Designing an antibody against ubiquitin-related modifier 1

How does an antibody grip a site made largely of loops, where exposed backbone and a glycine-tipped tail lie among hydrophobic and charged side chains? That is the chemical problem posed by ubiquitin-related modifier 1 from Kluyveromyces lactis.

The target sequence is: MVRVIIEFLGGLDVIVKKQRQYKVDVQLDGKDEINVGDLIQWIVDNLIEHEGDVNVFLENDSIRPGILTLINDTDWELEGEKEYVLEDGDVVSFTSTLHGG

The starting antibody variable domains are: VH: QVELVQSGAEVKKPGESLKISCKGSGYTFTRSGVGWVRQAPGKGLEWMGIIALHNSVIRYSPSFQGQVTISADKSISTAYLQWSSLKASDTAMYYCATSTVKEEKSTYWGQGTLVTVSS VL: DIALTQPASVSGSPGQSITISCTGTSSDIGLLDLVSWYQQHPGKAPKLMIYDVSERPSGVSNRFSGSKSGNTASLTISGLQAEDEADYYCSSPVLSEQIVVFGGGTKLTVL

Structure prediction before any mutation:
Amino acid sequence: MVRVIIEFLGGLDVIVKKQRQYKVDVQLDGKDEINVGDLIQWIVDNLIEHEGDVNVFLENDSIRPGILTLINDTDWELEGEKEYVLEDGDVVSFTSTLHGG
Amino acid sequence: QVELVQSGAEVKKPGESLKISCKGSGYTFTRSGVGWVRQAPGKGLEWMGIIALHNSVIRYSPSFQGQVTISADKSISTAYLQWSSLKASDTAMYYCATSTVKEEKSTYWGQGTLVTVSS
Amino acid sequence: DIALTQPASVSGSPGQSITISCTGTSSDIGLLDLVSWYQQHPGKAPKLMIYDVSERPSGVSNRFSGSKSGNTASLTISGLQAEDEADYYCSSPVLSEQIVVFGGGTKLTVL
């Protein structure tokens, strides 16, 4: 189990009941460590209400390329992307860069 | 403060190439997207496409796919819009715009680049 | 298919309130929940007046307000002034399609 803060920015909150921030305890059966890939699947299973909205968040079983993903205000590319092992108090933010022009 | 500064007006002939620029300052360039919007004389705003700067992924409007090239040079905080062969119908004002900054959802526009394509 | 429809023109007298409508032709996710409104004076770049339906950026007069009901978003300008004479565009991302759409624009005349 890991306690994390999840942020949905750039309008993404519309797929998760219009809530921009979630403070959650993430637990998956048989896993001692929870990585960002596990968190992404947890978000799909627990926060995205409608199956049709998953394609706003995912493409080819990964975060859509137009979504900026930060781990503790650092681009997740620098942290190992889906393989980053979450720690208590980590902040993971997902921001749509598609807006307004 | 957030600012987008575009390259100057262009007068071109059909068949010529062109690359116009949009330089951003006052924000973290790679944490935003840069979109391009066309406005033909006397007409409305048309969304052309966007580049997501964090990974350089480009999305085009279906109407503009294959008609223009969007690109960026992150080292100089600059996005580009490019034609390989201009047509008279490309005569328009072209704006760049940046997507949301984190604390306040906002859109900032460049001053526009007038492109005139005529014989 | 996916469109935002605006009236071609609206008019009002100084001091009156006017409303400009923006109607979606589809119920795509986020279409009307993320509507923005832009003001454009002749020869100028568009200026953001409202985002996320009803939010006003810093520096925009509180005479400008936004709302939605059903498939229609609305921009309301109260206390109409001559400087409000401009073209107004609604826009929205269509998150499922990863595109942005603009309405056709509305010319506001202050009589």

Numbering runs sequentially along each chain, without a standard antibody scheme, and the binding loops are called CDRs. Every structure here is computed, and every binding verdict is a prediction from a modelled interface, not a measurement. Each design makes replacements in the incumbent, the best design so far, and they carry forward only if it takes the incumbent's place.

Q: Would a design with heavy-chain G33T and light-chain I99E outcompete the starting antibody?

A: No, it is predicted to lose. In CDR-H1, Thr33 rests against target Thr97, which glycine only grazes, but nearby heavy-chain Arg31 loses its salt bridge to target Asp73. Light-chain position 99 in CDR-L3 skims target Leu98 either way. The added bulk may disturb CDR-H1, though the new charge could also contribute.

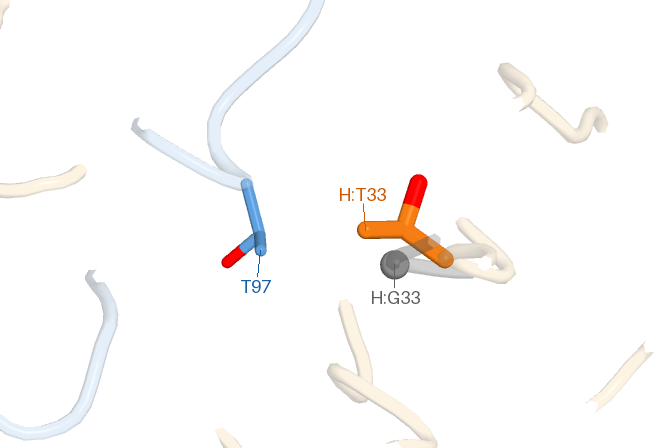
Heavy-chain G33T beside target Thr97, with the old side chain gray, the new one orange and the target blue. Each close-up shows one of several predicted models, with close polar atoms joined by dashes; the text follows the consensus of the predictions, so the two can differ.

Q: Rate light-chain I99V: helps, hurts, or neutral?

A: Neutral, by prediction. Valine is one carbon smaller than isoleucine, and both merely brush target Leu98, so there is probably little packing to lose. The starting antibody remains the incumbent.

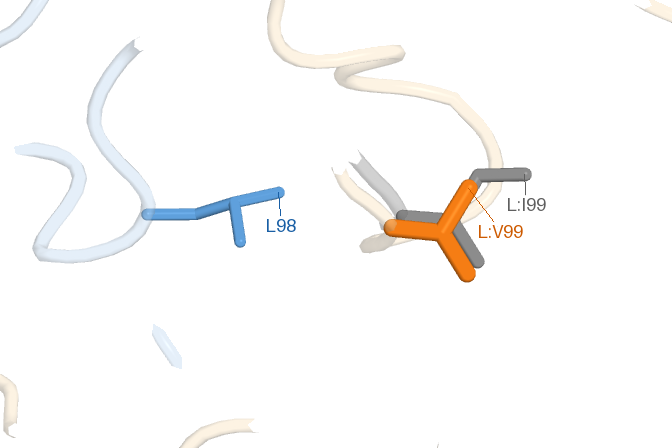
Light-chain I99V beside target Leu98.

Q: Is the heavy-chain T100I/S106T design going to bind the target worse?

A: No, it is expected to bind about equally. Neither CDR-H3 position keeps a lasting contact with the target before or after replacement, so the extra hydrophobic surface apparently finds nothing to cover.

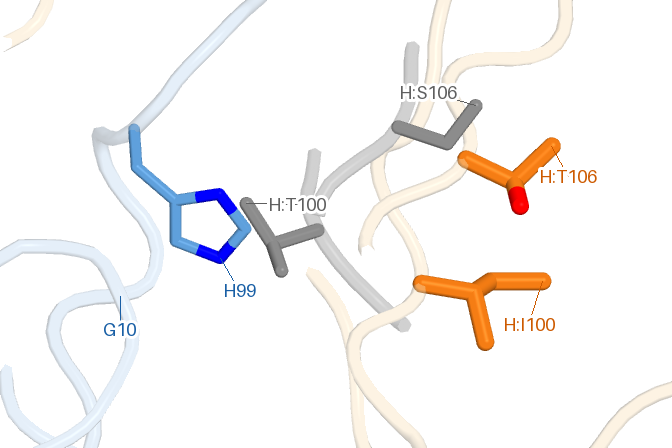
Heavy-chain T100I/S106T with target Gly10 and His99.

Q: Would heavy-chain R31W/G35L with light-chain P93I outcompete the incumbent?

A: Plausibly not; they are modelled as evenly matched. Heavy-chain Trp31 retains arginine's packing against target Leu68, Leu70 and Asp73, but gives up its hydrogen bond and salt bridge. Heavy-chain Leu35 finds no stable partner, while light-chain Ile93 extends proline's contact with target Leu98 to His99 and Gly100. The antibody shifts, and new tail contacts may offset the lost polar ones.

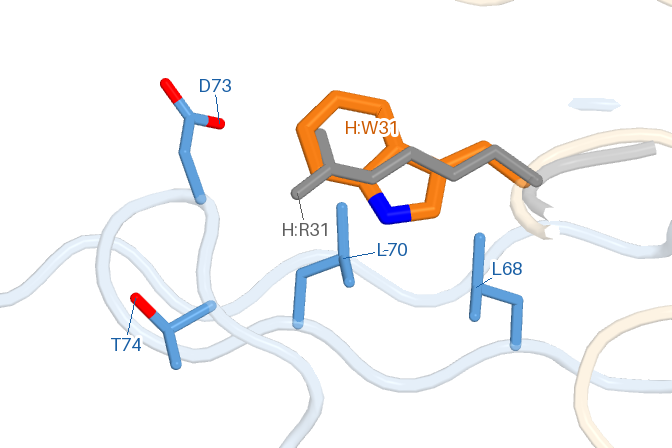
Heavy-chain R31W with target Leu68, Leu70, Asp73 and Thr74.

Q: Rate heavy-chain R31K/A52L: helps, hurts, or neutral?

A: It hurts predicted binding. Lys31 keeps the positive charge and the hydrogen bond to the backbone of target Asp73, yet loses the salt bridge and the packing against target Leu70 and Asp73. In CDR-H2, Leu52 presses on target Gly66 and Thr97, which alanine hardly reaches. Lysine may be a poor substitute for arginine's broad, flat tip, but the replacements are not separated.

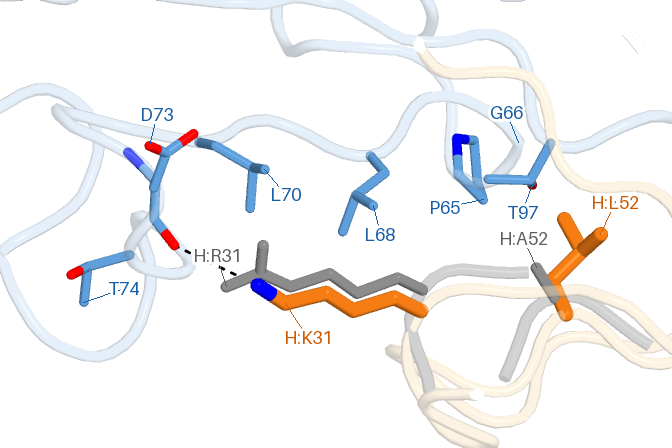
Heavy-chain R31K/A52L with target Gly66, Leu68, Leu70, Asp73 and Thr97.

Q: Is heavy-chain G33L/I50S with light-chain I29F going to bind worse?

A: Yes, the prediction is worse. Heavy-chain Leu33 gains packing against target Thr97 and Leu98, but heavy-chain Ser50 all but loses isoleucine's hold on Leu98. Light-chain Phe29 drops the contact with target Asp53. The salt bridge from heavy-chain Arg31 to target Asp73 disappears again, suggesting that a side chain at position 33 unsettles that loop.

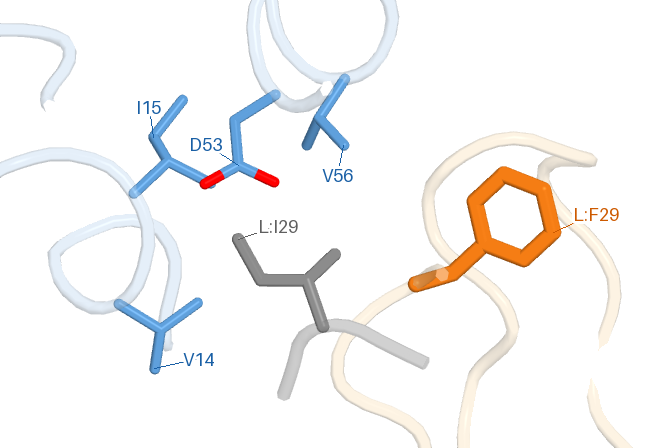
Light-chain I29F with target Val14, Ile15, Asp53 and Val56.

Q: Would heavy-chain A52S with light-chain V100Q beat the incumbent for the target?

A: Plausibly not; their computed binding is similar. Heavy-chain Ser52 adds a hydrogen bond to target Thr97. Light-chain Gln100 exchanges valine's packing against target Leu98 for contacts with His99 and Gly100, including a hydrogen bond. Meanwhile, heavy-chain His54 loses its bonds to the backbone of target Pro65 and Ile67, so gains and losses may cancel.

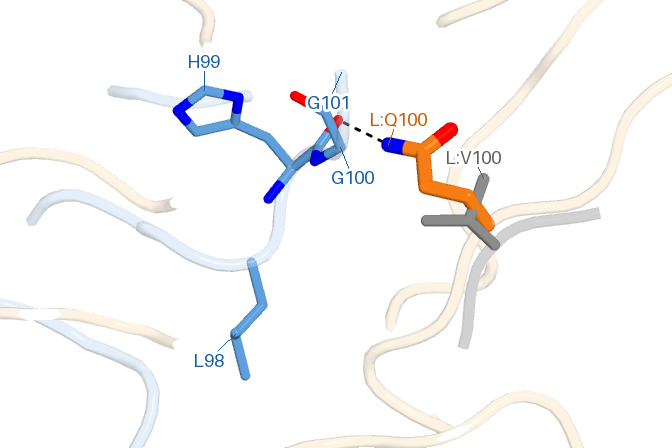
Light-chain V100Q with target Leu98, His99, Gly100 and Gly101.

Q: Rate heavy-chain K105N: helps, hurts, or neutral?

A: It helps predicted binding, and this design becomes the incumbent. Lysine at this CDR-H3 position only grazes target His99, whereas the shorter, neutral asparagine settles against both His99 and Gly10. A closer fit may explain the gain. So may removing a positive charge, which approaches target Arg20 in the G33T/I99E model.

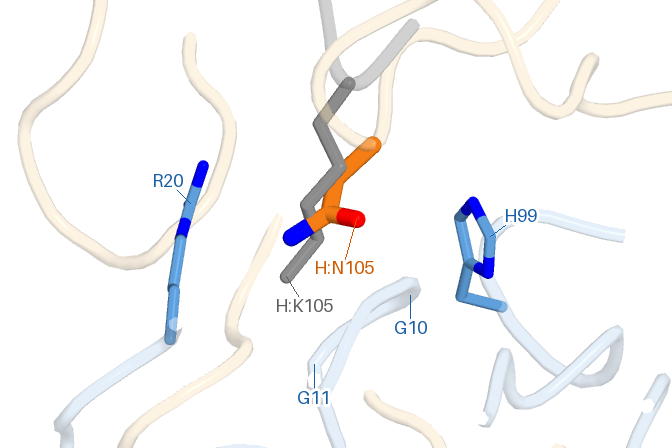
Heavy-chain K105N with target Gly10, Gly11, Arg20 and His99.

Q: Is heavy-chain R31W/A52D going to bind worse than the new incumbent?

A: Yes, it is expected to. Trp31 again covers target Leu68 and Leu70 without arginine's polar bonds to Asp73. Asp52 gains a hydrogen bond to target Thr97, but heavy-chain His54 loses its packing against target Gly66 and its bond to the Ile67 backbone. Either loss could matter.

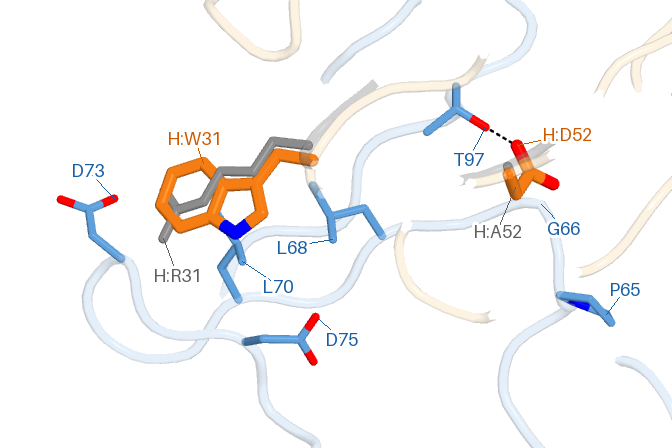
Heavy-chain R31W/A52D with target Gly66, Leu68, Leu70, Asp73 and Thr97.

Q: Would heavy-chain N55D/V101L/N105L outcompete the incumbent?

A: Yes, it is predicted to, and all three replacements carry forward. The antibody repositions, and Asp55 in CDR-H2 bonds to the backbone of target Gly66, where asparagine bonds to Pro65. Heavy-chain Ala52 and Arg59 now lean on target Leu98, and heavy-chain His54 on target Ile67. Neither new leucine holds a steady contact, and Asn105's packing is gone. The benefit may come from the new seating, though this design alone cannot assign credit.

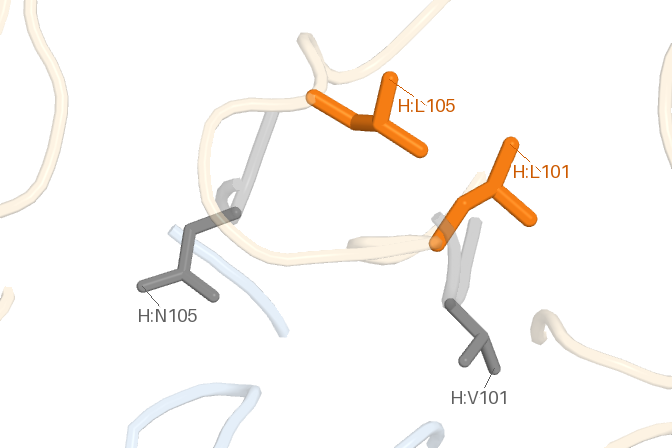
Heavy-chain V101L/N105L, with the old antibody laid onto the new pose and no target residue near enough to draw.

Q: Rate heavy-chain D55N: helps, hurts, or neutral?

A: It hurts predicted binding greatly, so Asp55 stays. Asparagine returns to the backbone of target Pro65, while heavy-chain His54 and Arg59 lose their packing against target Ile67 and Leu98, respectively. This reversal isolates Asp55 as important in the incumbent. Aspartate's side chain only accepts hydrogen bonds, whereas asparagine's can also donate, which may steer the loop toward a different backbone partner.

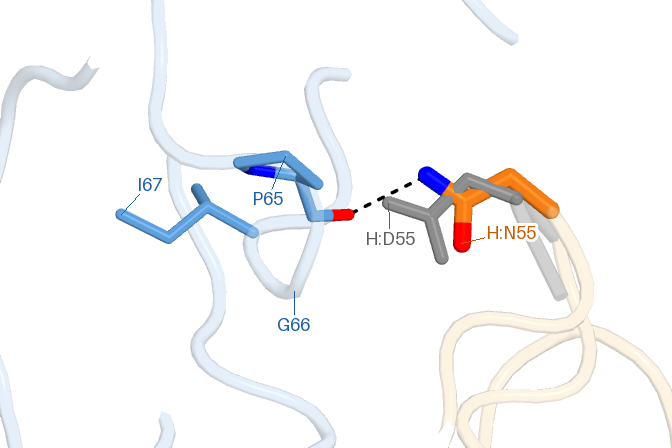
Heavy-chain D55N with target Pro65, Gly66 and Ile67.

Q: Is heavy-chain R31H with light-chain L32F going to bind worse?

A: No, about equally in the model, so neither is kept. Heavy-chain His31 still lies against target Leu68 and Leu70 but lacks the polar bonds to Asp73. In CDR-L1, Phe32 reaches target Val14, Ile15 and Asp53, where leucine has no lasting contact. The aromatic ring may repay what losing arginine costs.

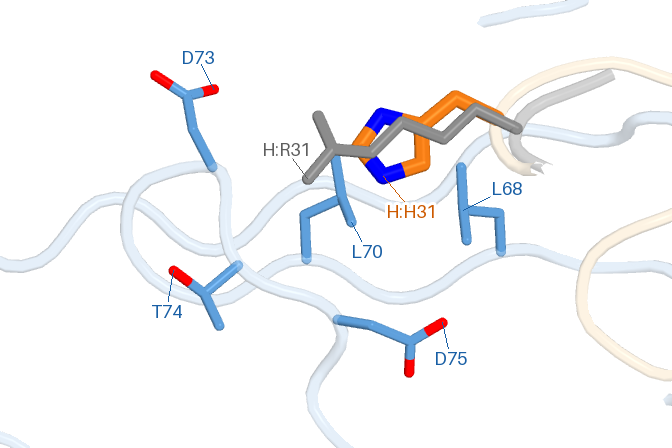
Heavy-chain R31H with target Leu68, Leu70, Asp73 and Asp75.

Q: Would heavy-chain I50V/K102H with light-chain Q98W outcompete the incumbent?

A: No, it is expected to lose. Heavy-chain Val50 still meets target Leu98, while heavy-chain His102 trades a salt bridge with target Asp73 for packing against Leu9. Light-chain Trp98 spreads beyond target Arg64 and Leu98 onto Gly66, Ile67 and Ser96, but forfeits glutamine's bond to the Pro65 backbone. Broader coverage apparently fails to make up for the lost polar bonds.

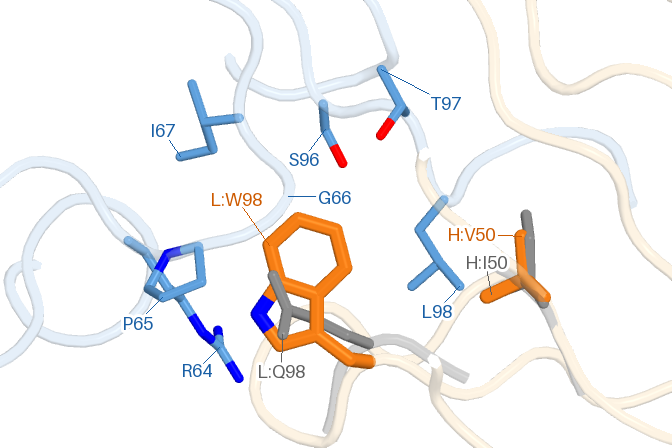
Light-chain Q98W and heavy-chain I50V with target Arg64, Pro65, Gly66, Ile67, Ser96 and Leu98.

Q: Rate heavy-chain S99E: helps, hurts, or neutral?

A: The prediction is neutral. Serine in CDR-H3 bonds to the backbone of target Thr97; the longer glutamate instead bonds to target His99 and lies against it and Gly100. Heavy-chain Lys102 also loses its salt bridge to target Asp73. The exchange looks even, and serine stays.

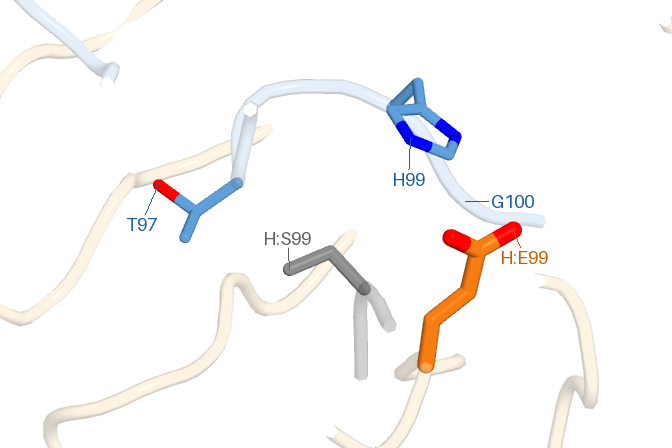
Heavy-chain S99E with target Thr97, His99 and Gly100.

Q: Is heavy-chain R31N/T100V with light-chain G30R going to bind worse?

A: No, computed binding is about equal. Of arginine's partners, heavy-chain Asn31 retains only target Leu68. Heavy-chain Val100 swaps a bond to the backbone of target Gly101 for packing against Gly10. Light-chain Arg30 reaches much farther than glycine, bonding to the backbone of target Val14, touching Ile15 and pairing with Asp53. These gains may mask the heavy-chain losses.

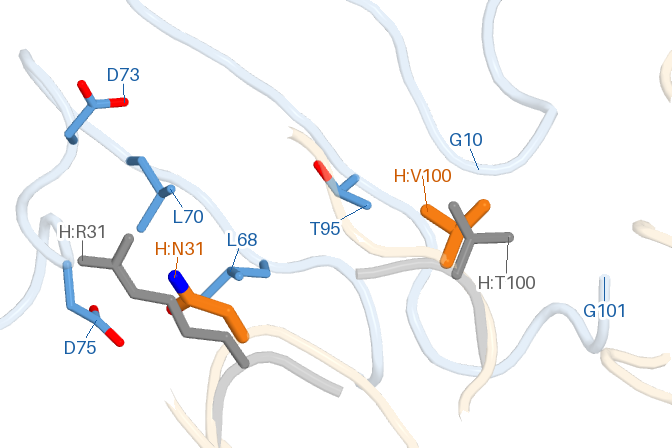
Heavy-chain R31N/T100V with target Gly10, Leu68, Leu70, Asp73 and Gly101.

Q: Would heavy-chain H54S/V57E beat the incumbent for the target?

A: No, the model has it losing. His54 lies across target Gly66, Ile67 and Leu68 and bonds to the Ile67 backbone, whereas the small serine keeps only Leu68. Glu57 adds target Gly66 to valine's contact with Pro65, but its charge finds no partner. The antibody shifts, and either replacement could be responsible.

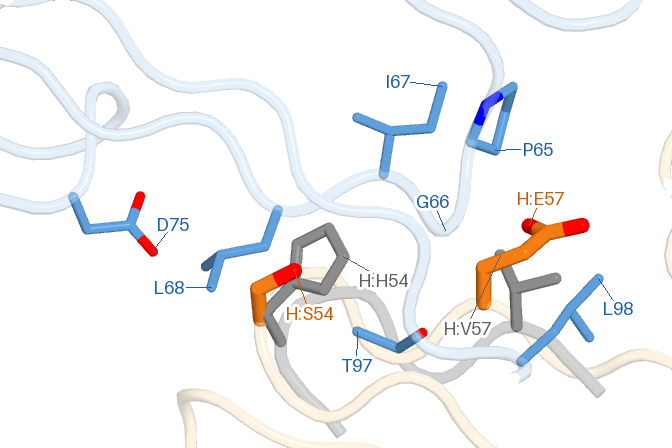
Heavy-chain H54S/V57E with target Pro65, Gly66, Ile67 and Leu68.

Q: Rate heavy-chain R31N alone: helps, hurts, or neutral?

A: It hurts predicted binding. Asparagine touches target Leu68 but loses Leu70 and both polar bonds to Asp73, probably because it lacks arginine's reach and charge. This supports the idea that heavy-chain T100V, light-chain G30R or both compensate for it in the earlier design.

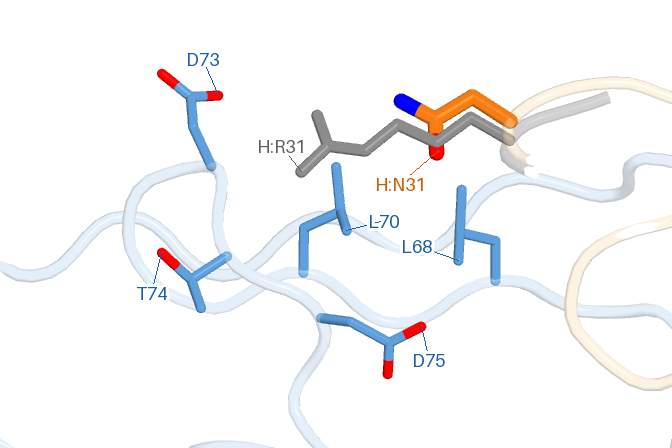
Heavy-chain R31N with target Leu68, Leu70, Asp73 and Asp75.

Q: Is heavy-chain S99H with light-chain Q98E going to bind worse?

A: Yes, weaker binding is predicted. Heavy-chain His99 bonds to the backbone of target His99 and Gly100 in place of Thr97. Light-chain Glu98 gains a salt bridge with target Arg64 but loses the bond to the Pro65 backbone, and heavy-chain Ala52 and Arg59 release target Leu98. Both replacements tried at light-chain Gln98 lose that backbone bond, hinting that it matters, although neither is tested alone.

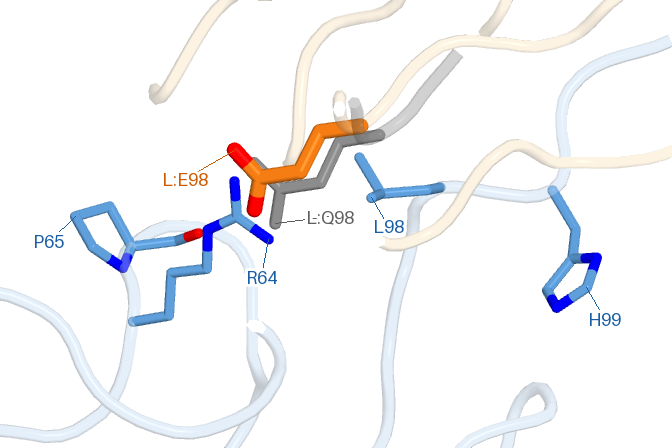
Light-chain Q98E with target Arg64, Pro65, Leu98 and His99.

Q: Would heavy-chain A52M/T107V outcompete the incumbent?

A: Yes, by a slight predicted margin, and both replacements are kept. Met52 rests on target Gly66, whereas alanine meets Leu98. In CDR-H3, Val107 reaches target Gly100, where threonine has no stable contact. The antibody shifts, giving heavy-chain Arg31 a salt bridge to target Asp75 but separating heavy-chain Ser99 from target Thr97. Such trades may explain why the gain is small.

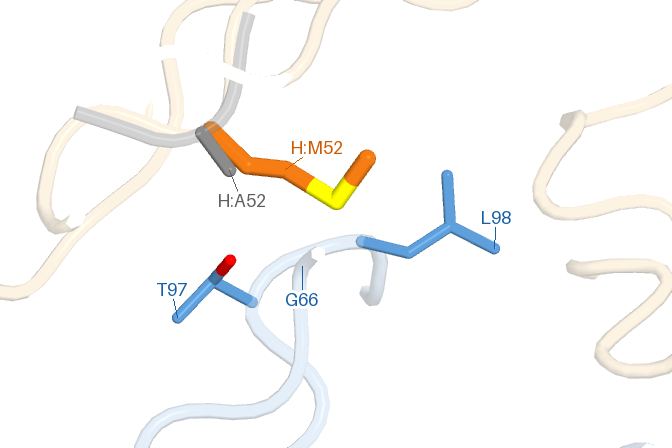
Heavy-chain A52M with target Gly66, Thr97 and Leu98.

The best design overall carries heavy-chain A52M/N55D/V101L/K105L/T107V and an unchanged light chain. It is predicted to bind far better than the starting antibody, and its interface is modelled with confidence.

Its sequence is: VH: QVELVQSGAEVKKPGESLKISCKGSGYTFTRSGVGWVRQAPGKGLEWMGIIMLHDSVIRYSPSFQGQVTISADKSISTAYLQWSSLKASDTAMYYCATSTLKEELSVYWGQGTLVTVSS VL: DIALTQPASVSGSPGQSITISCTGTSSDIGLLDLVSWYQQHPGKAPKLMIYDVSERPSGVSNRFSGSKSGNTASLTISGLQAEDEADYYCSSPVLSEQIVVFGGGTKLTVL

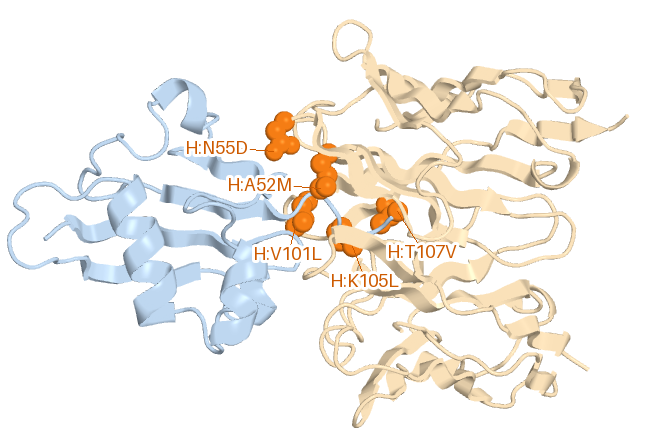
The whole final complex, with the target pale blue, the antibody pale orange and side chains that differ from the start as orange spheres.

The predictions favor a binder that engages the target's backbone from Arg64 to Ile67. The clearest preference is aspartate at heavy-chain 55, bonding to target Gly66. Heavy-chain His54 and light-chain Gln98 combine packing with hydrogen bonds along the same stretch, though their support comes from combined replacements. At heavy-chain 31, the favored residue is arginine, long enough to cover target Leu68 and Leu70 while pairing with Asp73 or Asp75.

Around the target's tail, the favored design uses mostly hydrophobic side chains: heavy-chain Ile50 and light-chain Pro93 and Val100 against target Leu98, and heavy-chain Leu105 and Val107 against target His99 and Gly100. An uncharged residue appears preferable to lysine at heavy-chain 105.

The predictions argue against asparagine at heavy-chain 55 or, without compensation, at heavy-chain 31. More tentatively, they discourage enlarging heavy-chain Gly33, shrinking heavy-chain His54, and giving up light-chain Gln98's hydrogen bond to the target backbone for extra bulk or a new salt bridge.